# Fitting a minibinder to a Vibrio ankyrin repeat protein

How can a small helical protein cover greasy side chains while satisfying the charges and exposed backbone around them? That is the problem posed by this site on an ankyrin repeat domain-containing protein from Vibrio campbellii.

Target sequence: MESLELGADPNFISNDQYTFLNLLSDINGRYYGVDVESNNALRTKLAKNLIQHGADVNLTTEGKPPLYFALGSSNTELVKLLLAHTELDLNHQDREGNTAIMKFFKYHDKNTFEEQSQLLFQRRSDINWQQKNYQGNNLHDILNQIVTKYNQEEMKIWIEESLRVNTSS

Starting binder, 80 residues: SEKEKEDSKDLKMIQEVARKKFFSNSSDGKVMDEIFKEILKIDNDDVEKALKKLIKDEKLSKNVKKFLAIELMFYQGVKS

The structures and binding effects described here are computed, not measured. Each variant adds mutations to the current lead, initially the starting binder, and is compared with it.

## Variant 1

Which way do I14W and F22N, both in binder helix 1, shift affinity?

Prediction: Sharply downward. W14 keeps I14's contact with target R43 but trades L42 for L23 and L24. Binder F22 lay against target F12, S14, Y18, T19 and F20, whereas N22 only hydrogen-bonds to S14. Uncovering that aromatic patch is probably costly, though the bulky tryptophan may share the blame.

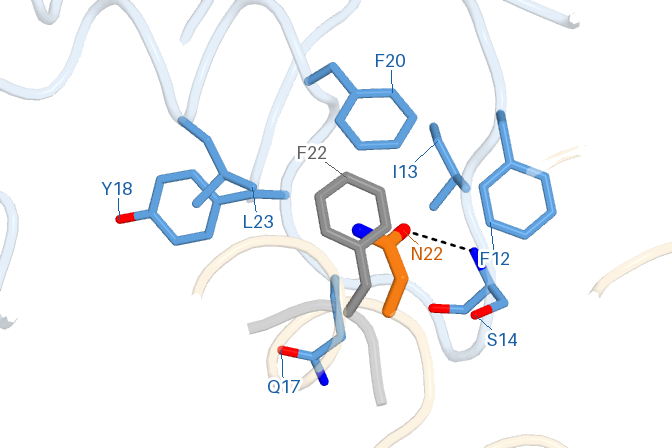
F22N near target F12, S14, Y18 and F20, with the old side chain gray, the new one orange and target residues blue. These views use one predicted model apiece and draw its polar contacts as dashes; some don't hold up in repeat predictions, and the text doesn't count them.

## Variant 2

Would L72K and M73Y, in helix 4, disrupt binding?

Prediction: Yes, binding weakens. K72 only grazes target S3, where leucine rested. Y73 keeps methionine's contacts with target L4 and H53 and adds S3. However, binder K52 and Q76 lose contacts with target E2, and binder I55 leaves target L6, suggesting a looser hold on the target's N-terminus.

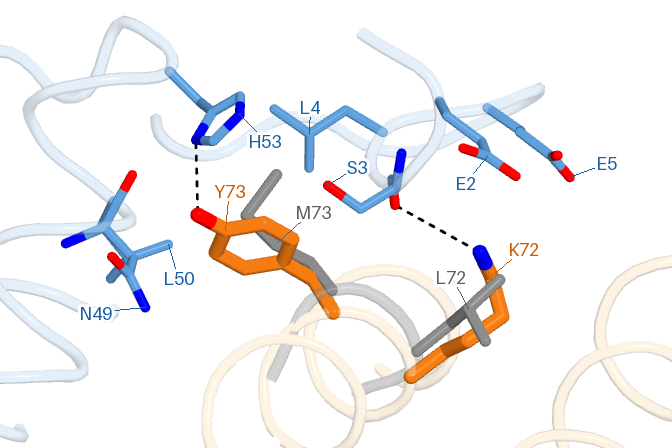
M73Y and L72K beside target E2, S3, L4 and H53.

## Variant 3

Are F67H and M73A, in helix 4, a good idea for binding?

Prediction: A bad idea; affinity drops steeply. H67 still meets target F20, but with a more polar ring. A73 is too short to reach target L4 and H53 as methionine did. Both mutations reduce nonpolar surface, a plausible cause of the loss.

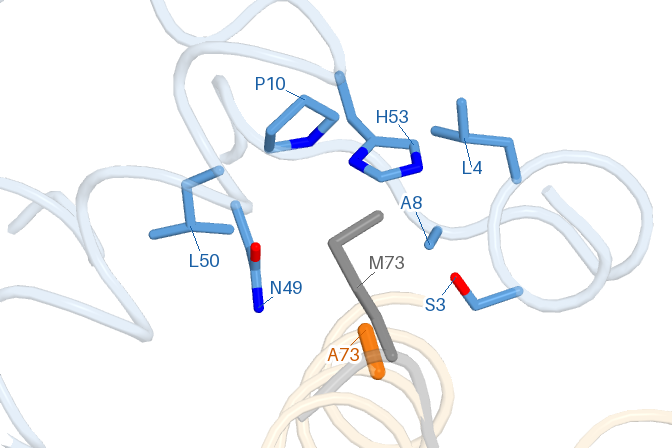
M73A near target S3, L4 and H53.

## Variant 4

After K20E in helix 1 and I70Y in helix 4, does the binder attach better?

Prediction: No, much less well. Binder K20 merely brushed target Y32, and E20 finds no steady partner. Y70 keeps target F20 and gains L50, but abandons isoleucine's contacts with A8, D9 and P10. Binder F74 also loses target F20, so the tyrosine may be crowding its neighbor.

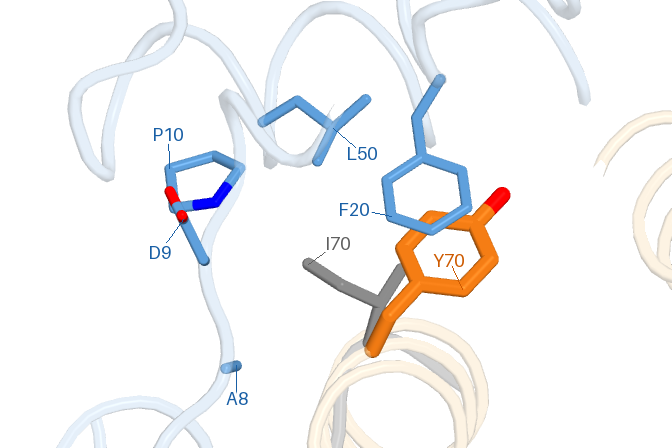
I70Y among target A8, D9, P10, F20 and L50.

## Variant 5

In which direction do K66Q and Q76E, in helix 4, move affinity?

Prediction: Upward, making this the current lead. Q66 keeps lysine's contact with target F12 and adds hydrogen bonds to the backbone of G7 and D9. Binder Q76 hydrogen-bonded to target E2; E76 bonds to the backbone of E2 and S3 and to the S3 side chain, and touches M1. Exposed backbone NH groups suit a carboxylate, which may offset the like charge of target E2. Either mutation could drive the gain.

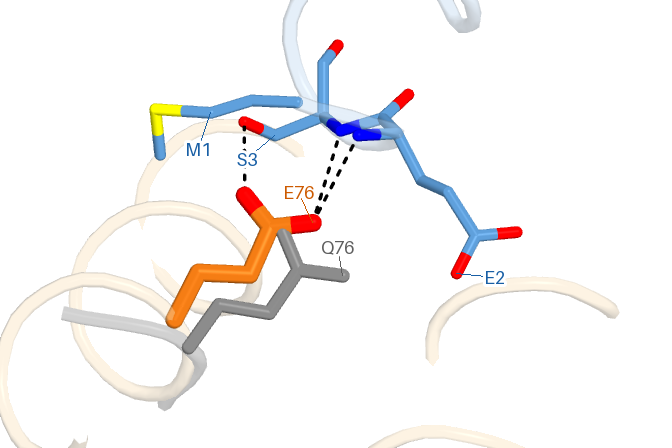
Q76E beside target M1, E2 and S3.

## Variant 6

Do F67W and L72S, in helix 4, interfere with binding?

Prediction: Yes, severely. W67 meets target F20 as phenylalanine did, while S72 keeps little of leucine's contact with target S3. These small differences hardly explain the drop. The larger ring may fit poorly, or serine may weaken the helix.

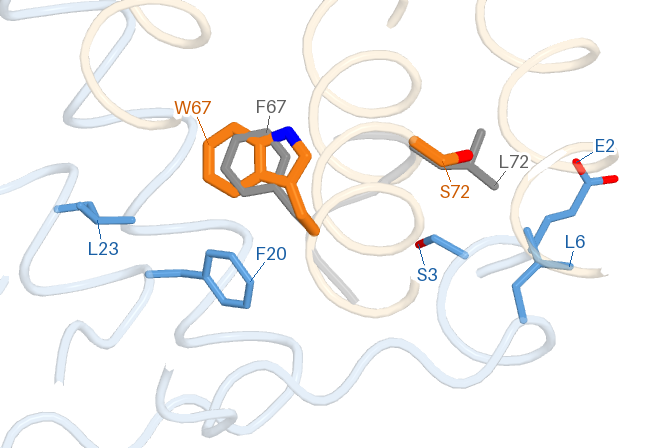
F67W and L72S with target S3, L6 and F20.

## Variant 7

What about M13L in helix 1 with L72P in helix 4: good or bad for binding?

Prediction: Bad; affinity falls a long way. L13 preserves methionine's contact with target V34. Position 72 shifts from target S3 to M1 and L6, and binder K52 loses its salt bridge to target E2. Proline lacks the backbone NH that a helix relies on, making distortion a likely explanation.

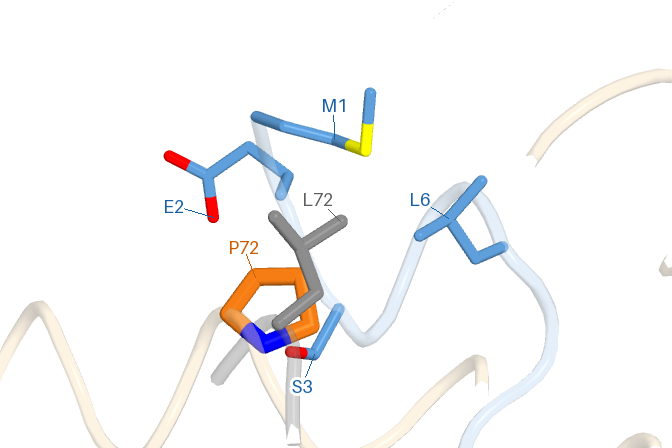
L72P near target M1, E2, S3 and L6.

## Variant 8

Does the binder hold on better with K20W in helix 1 and F67E in helix 4?

Prediction: No, less well. Binder position 20 moves from target Y32 to Y31. E67 still touches target F20, but replaces a ring-to-ring contact with a charge against a nonpolar surface, which probably costs binding energy.

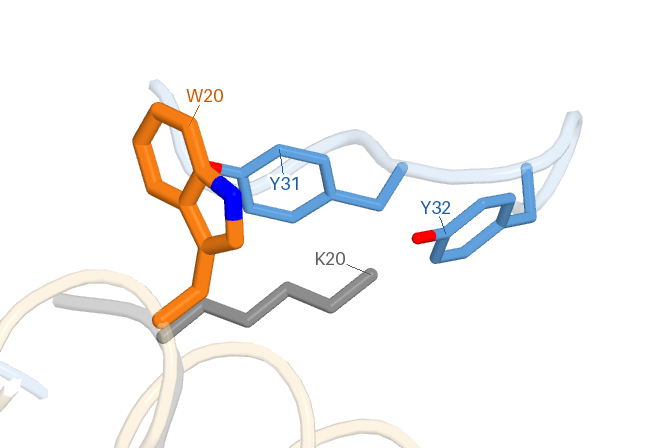
K20W beside target Y31 and Y32.

## Variant 9

Where does affinity go with F22M in helix 1, S24K in the following loop and G77E in helix 4?

Prediction: Upward, and this becomes the current lead. M22 retains phenylalanine's contacts with target F12, S14, Y18 and F20, trades L23 for T19, and adds a backbone hydrogen bond to S14. K24 bonds to target D16 through its backbone, replacing serine's bond, and binder N25 now bonds there too.

Where glycine scarcely reached the target, E77 lies against K45, L46 and N49, with a backbone hydrogen bond to K45. Glutamate also favors a helix more than glycine does. The credit cannot be divided among these mutations.

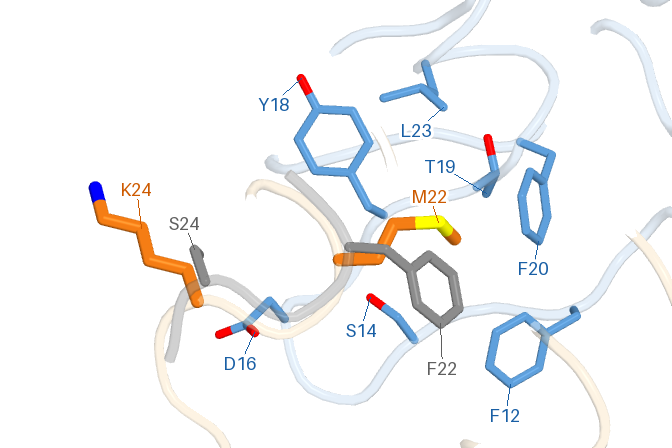
F22M and S24K near target F12, S14, D16, Y18 and F20.

## Variant 10

Would D10G in helix 1, N25D in the following loop and V78I in helix 4 disrupt binding?

Prediction: No, binding looks undisturbed. G10 largely gives up aspartate's contact with target N39, and D25 loses asparagine's hydrogen bonds to target D16. I78, like valine, only skims target L42, K45 and L46. The lost contacts seem dispensable, unless the effects cancel. The current lead stays.

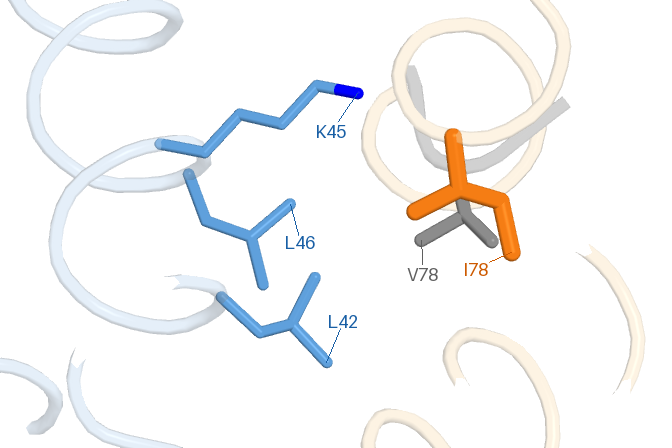
V78I near target L42, K45 and L46.

## Variant 11

Is it a good idea to combine V17F, I55R and Q66L, in helices 1, 3 and 4 respectively?

Prediction: A bad idea; binding drops heavily. Binder position 17 swaps target Y31 for L23. R55 keeps isoleucine's contact with target L6 and bonds to its backbone, but binder K52 and K56 lose that residue. L66 still touches target F12 but cannot make glutamine's hydrogen bonds to G7 and D9. Any of these losses could contribute.

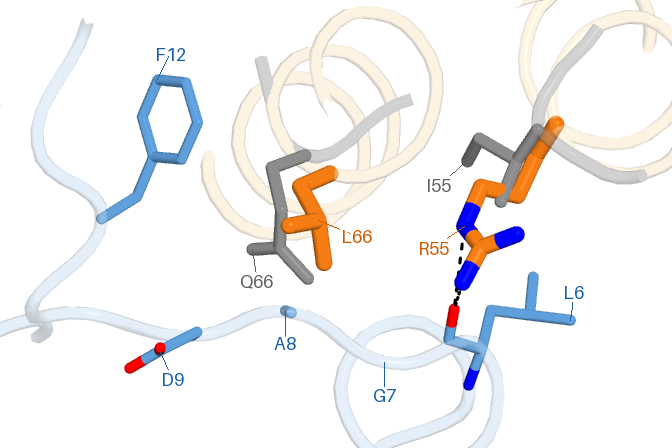
Q66L and I55R along target L6, G7, D9 and F12.

## Variant 12

After N63D and M73L in helix 4, is attachment any tighter?

Prediction: No, about as before, so the current lead stays. D63 keeps target F12 but loses asparagine's hydrogen bond to N15. L73 touches target M1 and S3, where methionine reached S3, L4, N49, L50 and H53. Binder E77 gains a hydrogen bond to target N49, perhaps compensating. Fewer contacts need not mean weaker predicted binding.

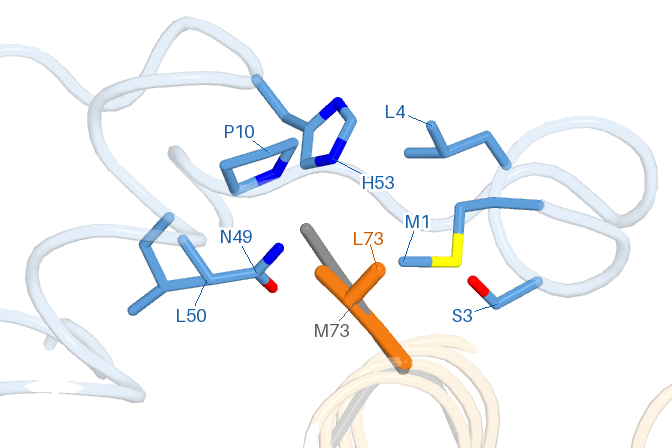
M73L among target M1, S3, L4, L50 and H53.

## Variant 13

Which way does affinity move with D10L in helix 1 and V78I in helix 4?

Prediction: Upward, giving a new current lead. Binder D10 touched only target N39, while L10 nestles against V34, S38, N39 and L42. Leucine suits that partly greasy surface better than a charge does. I78 again barely reaches target L42, K45 and L46, and it also appeared in the neutral variant 10, so D10L is the likelier source of the gain.

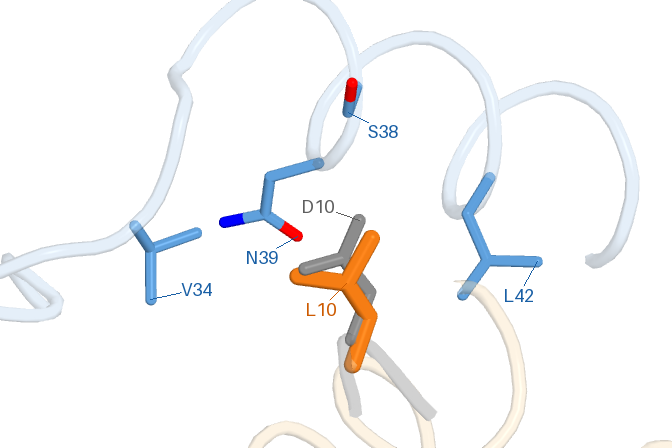
D10L among target V34, S38, N39 and L42.

## Variant 14

Do V17Q in helix 1 and L72A in helix 4 harm binding?

Prediction: No, it holds steady, and the current lead is kept. Q17 retains valine's contact with target Y31, reaches L23, and hydrogen-bonds to Y31 and R43. A72 nearly loses target S3. Leucine's bulk therefore seems optional at binder position 72, although the new bonds could mask a cost.

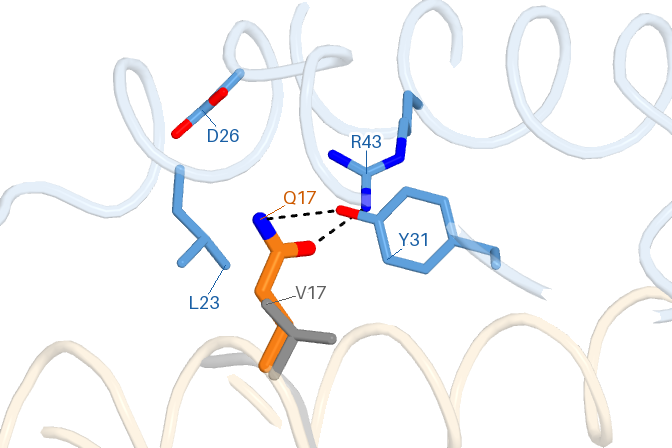
V17Q beside target L23, Y31 and R43.

## Variant 15

Good or bad for binding: D7N, L11W and I14P, all in helix 1?

Prediction: Bad; affinity falls sharply. N7 loses aspartate's contact with target L42. Binder position 11 goes from brushing target L42 and L46 to brushing R30. P14 has no steady partner, whereas isoleucine rested on target L42 and R43. Binder V17, M22 and K24 lose contacts too, consistent with proline disturbing the whole helix.

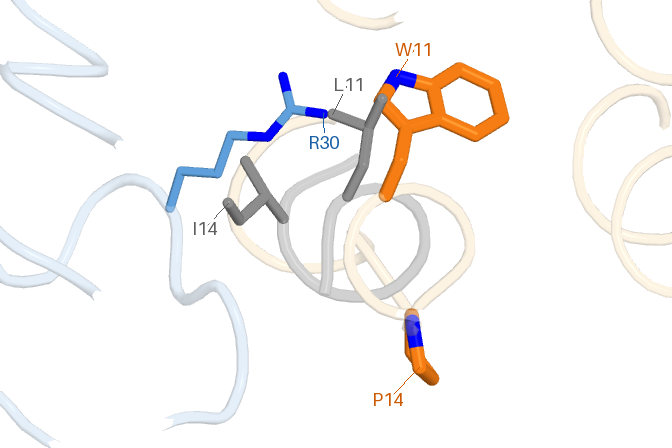
I14P and L11W with target R30, the old binder laid onto the new pose.

## Variant 16

Does the binder attach more firmly with D7E and M22T in helix 1?

Prediction: No, less firmly. E7 keeps target L42 and adds a salt bridge to K45. T22, however, touches only target S14, giving up methionine's contacts with Y18, T19 and F20, and binder K24 and N25 lose their bonds to target D16. As with asparagine, a short polar side chain at 22 probably leaves the aromatic patch uncovered.

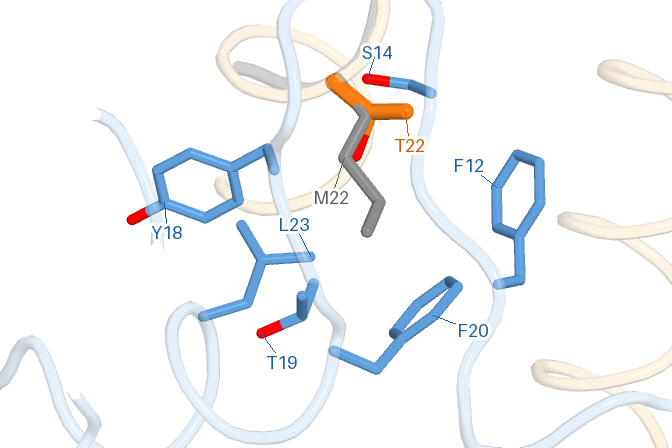
M22T near target S14, Y18, T19 and F20.

## What this target wants

The best design is variant 13, carrying D10L, F22M, S24K, K66Q, Q76E, G77E and V78I. It is predicted to bind far better than the starting binder, with a confidently modelled interface.

Final sequence: SEKEKEDSKLLKMIQEVARKKMFKNSSDGKVMDEIFKEILKIDNDDVEKALKKLIKDEKLSKNVKQFLAIELMFYEEIKS

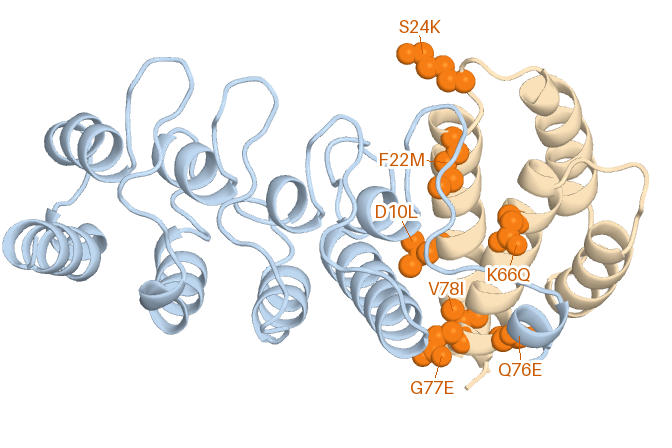
The final complex, with the target pale blue, the binder pale orange and side chains that differ from the start as orange spheres.

The predictions favor a nonpolar center. In binder helix 1, that means leucine at 10 and isoleucine at 14 against target L42, with methionine or phenylalanine at 22 over target Y18 and F20. In helix 4, binder F67, I70 and F74 surround target F20. Every variant replacing F67 or I70 fares worse, though always alongside another mutation, and F74 is untested. Binder position 73 accepts methionine or leucine.

At the rim, the predictions favor polar side chains that meet exposed backbone: binder Q66 at target G7 and D9, and binder E76 at target E2 and S3. Glutamate at binder position 77 extends the interface toward target K45 and N49. Binder positions 25, 63 and 78 appear more forgiving.

The predictions argue against proline within the binding helices, short polar residues at binder position 22, and larger rings at 14, 67 or 70. A new hydrogen bond or salt bridge seems unlikely to make up for lost nonpolar packing.